Designing an antibody against an Smr domain

The surface this antibody Fv covers on its target, an Smr domain-containing protein from Flavobacteriales, is mostly helical, mixing hydrophobic and charged side chains beside a loop. All structures and binding effects here are computed estimates that experiments would have to confirm.

Target: MKNKIDLHGLSHENALIQVEEFLLMNSFRNDLELELITGNSPKLQEKIINRILNKHNYTYYIPEYNRGMMYITDSKIY

Starting design: VH: EVQLEESGGGLVTPGGSLRLSCAASGYTFNIPAASWVRQTPEKRLEWVAFISPTIDYKSYPDTVKGRFTISRDDAKNTLYLQMSSLQSEDTAMYYCTRRYKLRKDYWGRGTTLTVSS VL: QAVVTQESALTTSPGETVTLTCRSSTGAVTENDYANWVQEKPDHLFTGLIGATDYRLAGVPVRFSGSLIGGKAALTITGAQTEDEAIYFCALSRMGRLVFGGGTKLTVL

The two are predicted to dock like this:
């Protein structure tokens, strides 16, 4: 399952709310994939990682070919 | 299996205050998102409060904003709804709901609030 | 302010396919509205059926499905059964703010 959220132009607070809402509302799915368009904003990416993704055990990466994007998956490790 | 139990409902006069509680039992691996939803005597469902799992974002409809406050105590696995300035329109059955990662939505059985002289 | 509208009542028969709809006053319902469907049966028993548009929740019979049709959220019951007689609420969500429809009373004769 693919999903994309464009975070351009949002405050960091509103961006965090949108990302957490998506992950929450799709928390039942086994094959969750989320693409975020963050723009080249390491601070926004760090906030998403530390405040949301690590606390809920999501896997992520930022592709070298496009540092304005993040990919989030649910590893199902546990 | 998670089970939710609301408590704290009762009869209150207009202008009064009351706190509802919702205790969760069973296995809870993640911090849930949680909401309070009420069913009015007319059988309409109304959302009255939301709290996010980790970023501590809270939201309320305009009808209760400033009068109701949602909170949680993670150590006790308990959700609260502090209500003040209660009016007859707040009379309803109040349900807590919780959404956990990789789990279904859970609903309690409700607790009744009656606001009457 | 969004108003969510559902059919007030629908009647079907066992074995038939019936579709309940959920419309928003502010425009077309999209995936970003995270439509949910909840069943209410007697004695205030609420059971979630569909989360986030089309995801059937654990334990829900496969005859229940969710979708977006013509700018509305839809709950389809394929092969309705007499035990499906209930009130069905849809809810749309944005930023943790939930708006419920008025509920559809489904009668199965």
């Amino acid at each position: 399952m693919k999903n994309k959220i464009d975070l351009h132009g949002l405050s960091h607070e509103n961006a965090l709310i949108q990302v957490e809402e998506f992950l929450l509302m799709n928390s039942f799915r086994n094959d969750l994939e989320l693409e975020l368009i963050t723009g080249n904003s390491p601070k926004l990416q760090e906030k998403i990682i530390n405040r949301i993704l690590n606390k809920h055990n999501y896997t992520y990466y930022i592709p070298e070919y496009n540092r304005g994007m993040m990919y989030i998956t649910d590893s199902k490790i546990y | 299996e998670v089970q939710l139990e609301e408590s704290g409902g009762g009869l209150v006069t207009p202008g009064g205050s009351l706190r509802l509680s919702c205790a969760a039992s069973g296995y809870t691996f993640n911090i849930p998102a949680a909401s309070w939803v009420r069913q009015t005597p007319e059988k309409r469902l109304e959302w009255v409060a939301f709290i996010s799992p980790t970023i501590d974002y809270k939201s309320y409809p305009d009808t209760v904003k400033g009068r109701f406050t949602i909170s949680r105590d993670d150590a006790k696995n308990t959700l609260y709804l502090q209500m003040s300035s209660l009016q007859s329109e707040d009379t309803a059955m109040y349900y807590c709901t919780r959404r956990y990662k990789l789990r279904k939505d859970y609903w309690g059985r409700g607790t009744t609030l009656t606001v009457s002289s | 302010q969004a108003v969510v509208t559902q059919e007030s009542a629908l009647t079907t028969s066992p074995g038939e396919t019936v579709t309940l709809t959920c419309r928003s006053s502010t425009g077309a319902v999209t995936e970003n509205d995270y439509a949910n469907w909840v069943q209410e049966k007697p004695d205030h028993l609420f059971t979630g059926l569909i989360g986030a548009t089309d995801y059937r929740l654990a334990g829900v019979p496969v005859r229940f499905s969710g979708s977006l049709i013509g700018g509305k959220a839809a709950l389809t019951i394929t092969g309705a059964q007499t035990e499906d007689e209930a009130i069905y609420f849809c809810a749309l969500s944005r930023m943790g703010r939930l708006v419920f429809g008025g509920g559809t009373k489904l009668t199965v004769l």

Numbering runs sequentially along each chain. Binder residues are marked VH or VL, and unmarked residues are the target's.

1. Q: How does the starting design fare with VH Y100R, VH D105Y and VL G51P? A: The modelled interaction stays about the same. The original residues are peripheral: in CDR-H3, VH Tyr100 grazes Ser27 and VH Asp105 grazes Phe28, as does framework VL Gly51. The candidate has no reliable pose to explain the tie, and the start remains the running best.

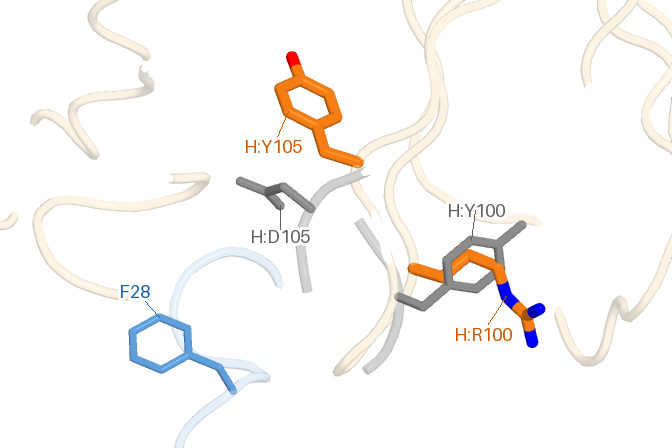
VH Y100R and VH D105Y near Phe28, with old side chains gray, new ones orange and target residues blue. Here and below, any dashes link polar atoms that lie close in one sampled model; a bond that most other predictions lack is treated as absent in the text.

2. Q: What do VH R99H, VH K104L and VL R94T do? A: They are predicted to impair binding and are dropped. VH Arg99 in CDR-H3 lies against Leu24, Met25 and Phe28, while the other two hardly reach the target. Histidine may fit that hydrophobic patch poorly, but the pose is uncertain and no substitution is isolated.

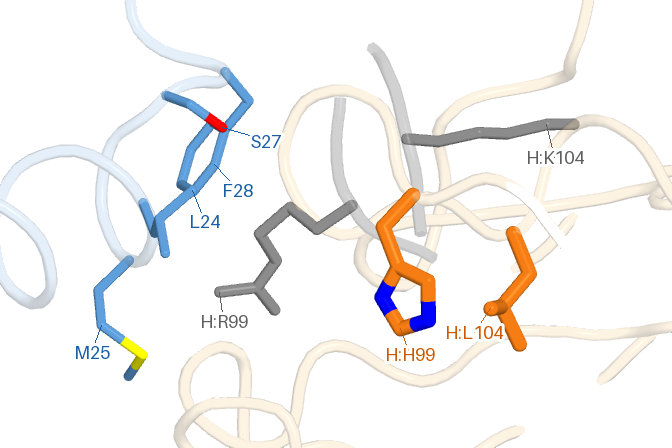
VH R99H and VH K104L with Leu24, Met25, Ser27 and Phe28.

3. Q: How does a candidate with VH T54L, VL Y34M and VL A52E compare? A: It is level by the score and is not kept. In CDR-H2, VH Leu54 loses threonine's hydrogen bond to the Arg51 backbone but packs against Glu20 and His56. VL Met34 retains Met25 while losing Glu21 and Phe22, and VL Glu52 loses a backbone bond to Arg29. New contact between VH Arg103 and Phe28 may partly compensate.

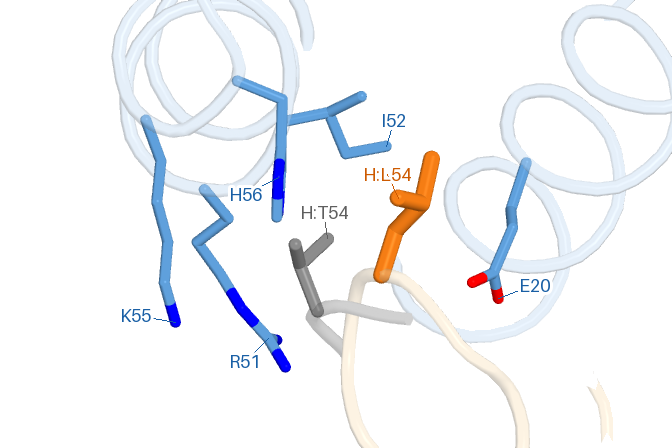
VH T54L with Glu20, Arg51, Ile52, Lys55 and His56.

4. Q: What follows from VH P53K alone? A: The modelled interaction gets weaker, so proline stays. This CDR-H2 residue rests against Glu20 and His56. Lysine could in principle pair with the glutamate, but no dependable pose emerges, and the site may lack room for a long side chain.

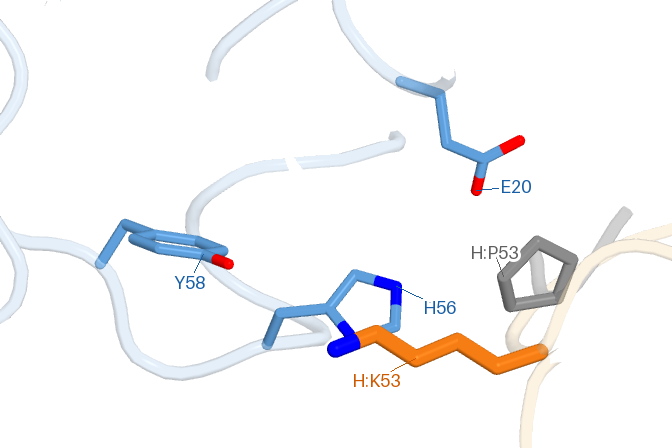
VH P53K laid onto the earlier pose, with Glu20, His56 and Tyr58.

5. Q: What is the effect of VL Y55H? A: Predicted binding is essentially unchanged, and the running best stands. In CDR-L2, histidine still touches Phe28 but loses tyrosine's hydrogen bond to that residue's backbone. The loop's links to Arg29 also go, including the salt bridge from VL Asp54, which suggests they contribute little.

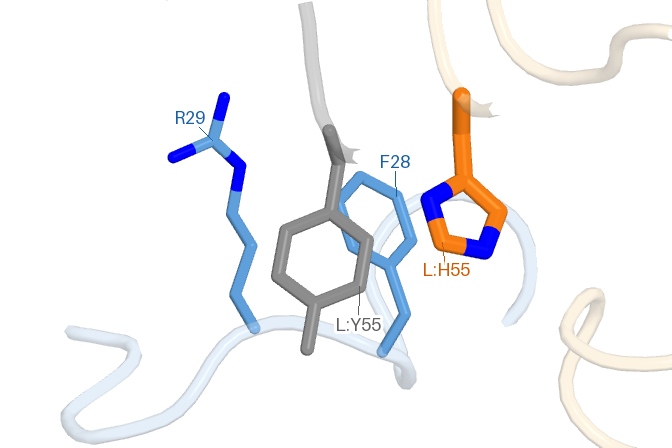
VL Y55H with Phe28 and Arg29.

6. Q: How do VH I55K, VH R99V and VH R103Y fare together? A: The candidate is inferior by the score and is discarded. VH Ile55 in CDR-H2 nestles among Leu16, Ile17, Glu20 and Ile52, a largely hydrophobic site where lysine could be costly to bury. Without a trustworthy pose, the two CDR-H3 substitutions are equally possible causes.

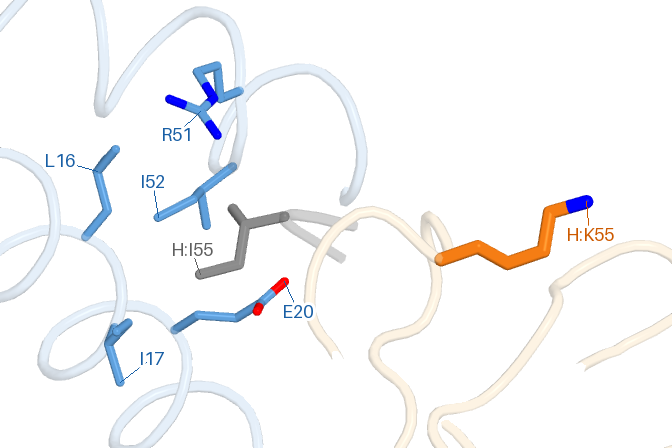
VH I55K laid onto the earlier pose, with Leu16, Ile17, Glu20, Arg51 and Ile52.

7. Q: What happens with VH Y100T, VL Y55L and VL R94G? A: The modelled interaction holds steady, and none is retained. VL Leu55 keeps contact with Arg29 but leaves Phe28, which VH Leu102 and VH Arg103 now cover. VH Thr100 and VL Gly94 stay marginal. Phe28 seems able to accept different partners.

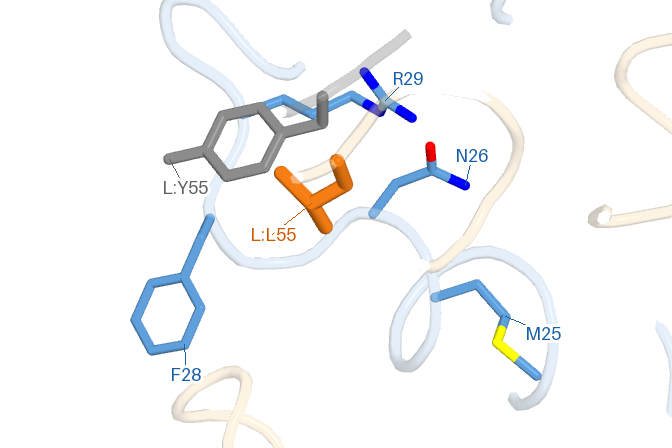
VL Y55L with Met25, Asn26, Phe28 and Arg29.

8. Q: Where do VH F29W, VH A33I and VH R99N leave the design? A: It is about even by the score, so the start stays. In CDR-H1, VH Ile33 reaches Met25 as well as Leu24, while VH Trp29 makes no lasting contact. The short, polar VH Asn99 gives up arginine's packing against Leu24 and Met25. Gain and loss may cancel.

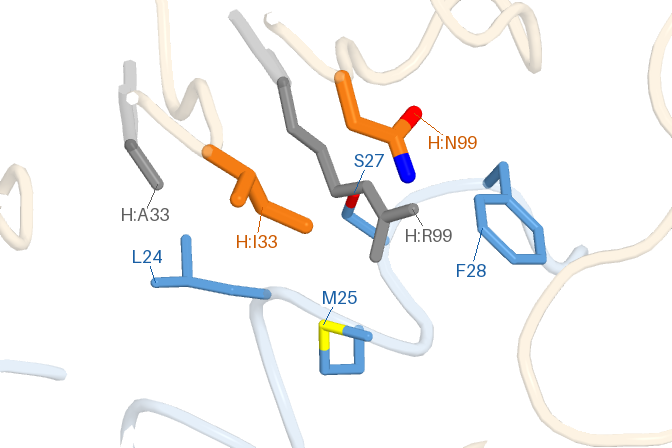
VH R99N and VH A33I with Leu24, Met25, Ser27 and Phe28.

9. Q: What comes of VH P53R, VH T54N and VL G51L? A: Binding is predicted to be impaired, and the candidate is set aside. The original CDR-H2 pair sits against Glu20 and His56, with VH Thr54 hydrogen-bonding to Glu20 and Arg51. No firm pose is found, though arginine may crowd the site as lysine seemed to.

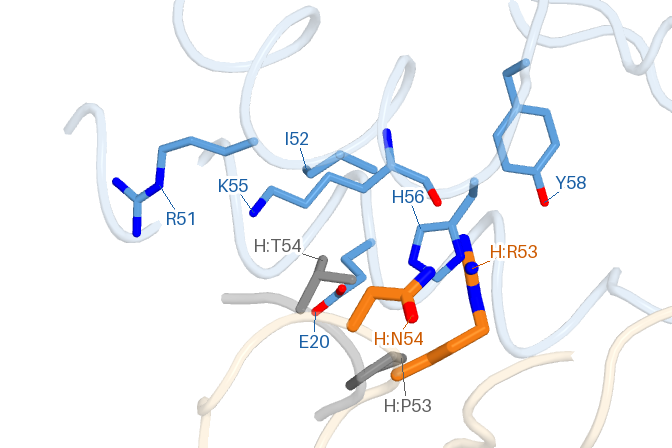
VH T54N and VH P53R laid onto the earlier pose, with Glu20, Arg51, Ile52, Lys55, His56 and Tyr58.

10. Q: What does VH D105L do alone? A: It is predicted to improve binding, and the candidate becomes the running best. The aspartate only brushes Phe28, and leucine has no persistent target contact. Elsewhere VL Met95 gains Asn14, while VH Arg99 loses Phe28. The contacts do not explain the gain, though removing the charge may alter how CDR-H3 sits.

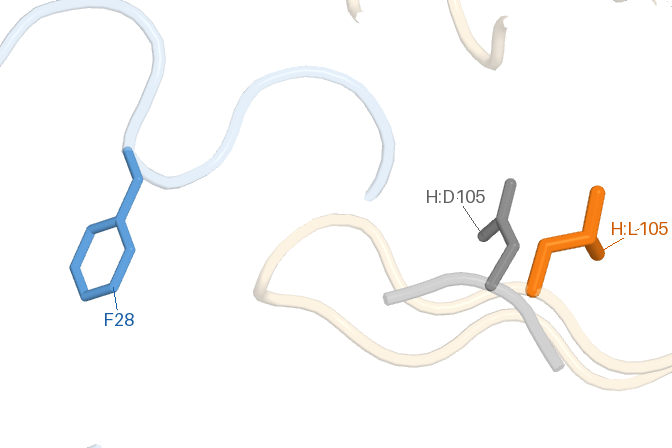
VH D105L with Phe28.

11. Q: How do VH D56Y, VL A52Q and VL D54L compare with this running best? A: The modelled interaction gets weaker, and they are dropped. VL Gln52 goes beyond alanine's contact with Met25, hydrogen-bonding to Ser27 and the backbones of Leu24, Met25 and Phe28. The other two new residues make no steady contact, and VH Ile55 loses Ile52 while VH Arg99 loses Met25. The added bonds may not repay the lost hydrophobic packing.

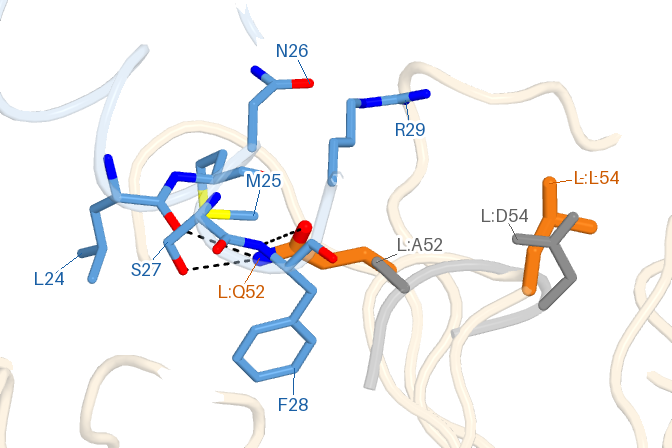
VL A52Q and VL D54L with target residues Leu24 through Arg29, the old binder laid onto the new pose.

12. Q: What results from VH F29S, VH P53G and VL M95L? A: The candidate is far inferior by the score and is rejected. VL Met95 in CDR-L3 lies against Asn14 and Ile17 and bonds through its backbone to Glu21. Branched leucine may fit less well, and glycine could loosen CDR-H2, but no credible pose is available to test either idea.

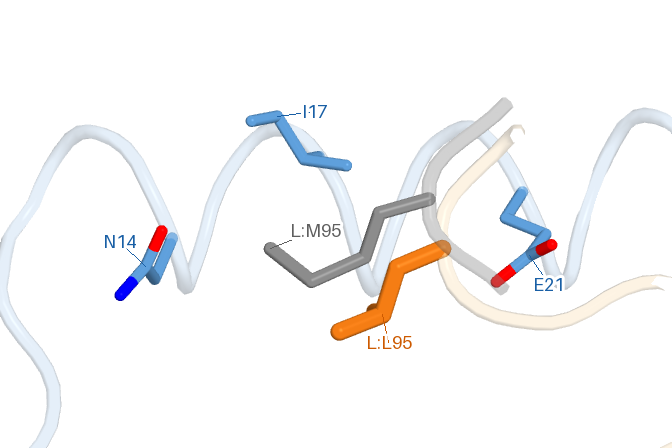
VL M95L with Asn14, Ile17 and Glu21.

13. Q: What is the outcome of VH A33W, VH R99L and VH L102N? A: The modelled interaction gets stronger, and all three carry forward. Where alanine just reaches Leu24, the broad ring of VH Trp33 covers Glu20, Glu21, Leu24 and Met25. VH Leu99 keeps Leu24 and Met25 without arginine's charge, and VH Asn102 preserves the backbone bond to Ser27. Fuller hydrophobic coverage is a plausible cause, though the credit cannot be divided.

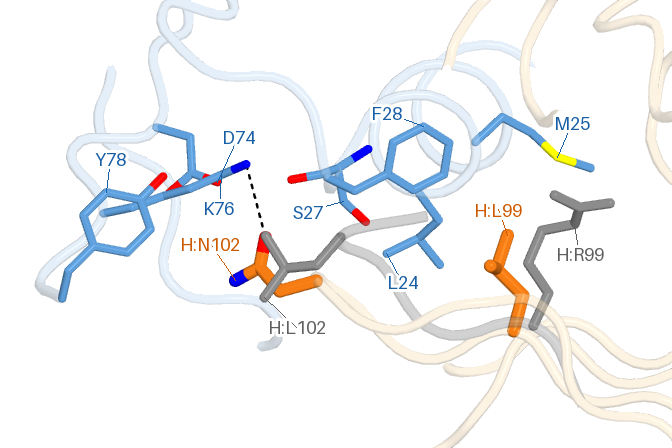
VH L102N and VH R99L with Leu24, Met25, Ser27, Phe28, Asp74, Lys76 and Tyr78.

14. Q: How does the design respond to VH F29S, VH P53G and VH R103L? A: This candidate is superior by the score and becomes the running best. VH Leu103 settles against Met25 and Phe28, which arginine scarcely engages. VH Gly53 trades proline's packing for a backbone hydrogen bond to Glu20, and VH Trp33 gains Ile17 and its own bond to Glu20. VH Ser29 stays off the interface. Candidate 12 shares two of these substitutions, so its result may reflect VL M95L or the different surrounding residues.

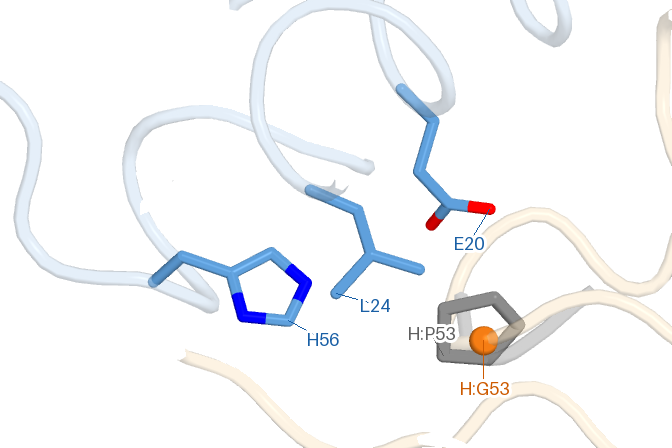
VH P53G with Glu20, Leu24 and His56.

15. Q: What do VH L103I, VL Y34W and VL Y55S bring? A: They are predicted to impair binding greatly and are not kept. In CDR-L1, VL Trp34 adds contact with Phe22 and a hydrogen bond to Glu21, while VH Ile103 and VL Ser55 still touch Phe28. However, VH Ile55 loses Ile52 and VH Leu99 loses Leu24. The larger ring may shift the packing, but the contacts hardly explain so large a drop.

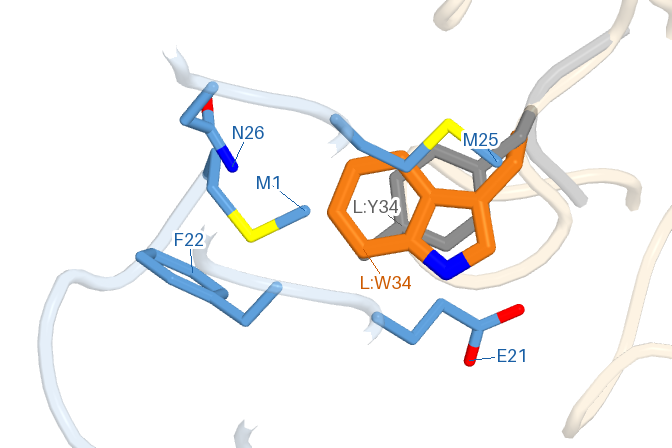
VL Y34W with Met1, Glu21, Phe22, Met25 and Asn26.

16. Q: How do VH F50I, VH T54L and VL R94H fare? A: The modelled interaction gets weaker, leaving the running best in place. VH Ile50 loses phenylalanine's contact with Ile17. VH Leu54 exchanges threonine's bond to Arg51 for packing against Glu20, Ile52 and His56, and VL His94 remains peripheral. Since VH T54L also appears in the neutral candidate 3, the lost aromatic contact may matter more.

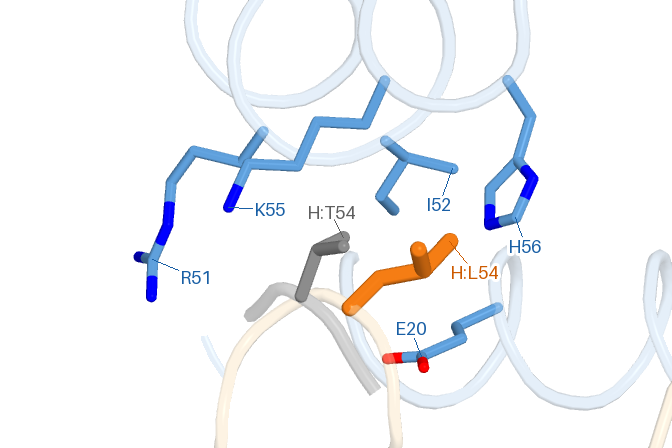
VH T54L with Glu20, Arg51, Ile52, Lys55 and His56.

Candidate 14 is the best overall, carrying VH F29S, A33W, P53G, R99L, L102N, R103L and D105L with VL unchanged. It is far superior to the start by the score, and its predicted interface is moderately confident.

Final design: VH: EVQLEESGGGLVTPGGSLRLSCAASGYTSNIPWASWVRQTPEKRLEWVAFISGTIDYKSYPDTVKGRFTISRDDAKNTLYLQMSSLQSEDTAMYYCTRLYKNLKLYWGRGTTLTVSS VL: QAVVTQESALTTSPGETVTLTCRSSTGAVTENDYANWVQEKPDHLFTGLIGATDYRLAGVPVRFSGSLIGGKAALTITGAQTEDEAIYFCALSRMGRLVFGGGTKLTVL

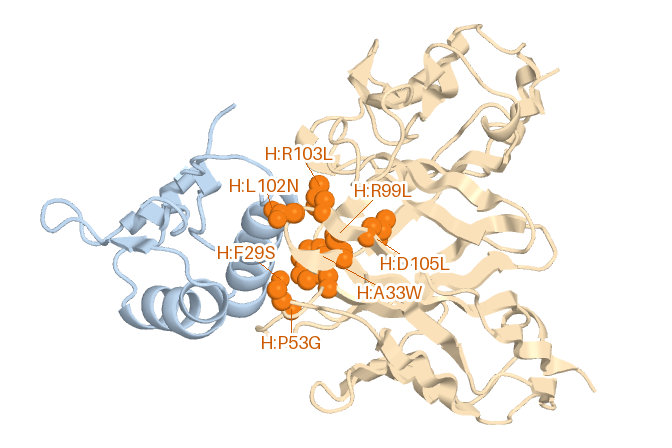
The final complex, with the target pale blue, the binder pale orange and side chains that differ from the start as orange spheres.

For this target, the predictions favor hydrophobic coverage of Ile17, Leu24, Met25 and Phe28: a large aromatic at VH 33, leucines at VH 99 and 103, and retained VH Phe50, VH Ile55, VL Tyr34 and VL Met95. They favor hydrogen bonds to Glu20 from VH Trp33 and the backbone of VH Gly53 and VH Thr54, along with backbone bonds from VL Met95 to Glu21 and VH Asn102 to Ser27. Leucine is preferred to aspartate at VH 105, the only gain traced to a single substitution.

The predictions disfavor long, positive side chains at VH 53 and, less certainly, lysine at VH 55. They give little reason to pursue Arg29, or to add peripheral hydrogen bonds at the expense of central packing.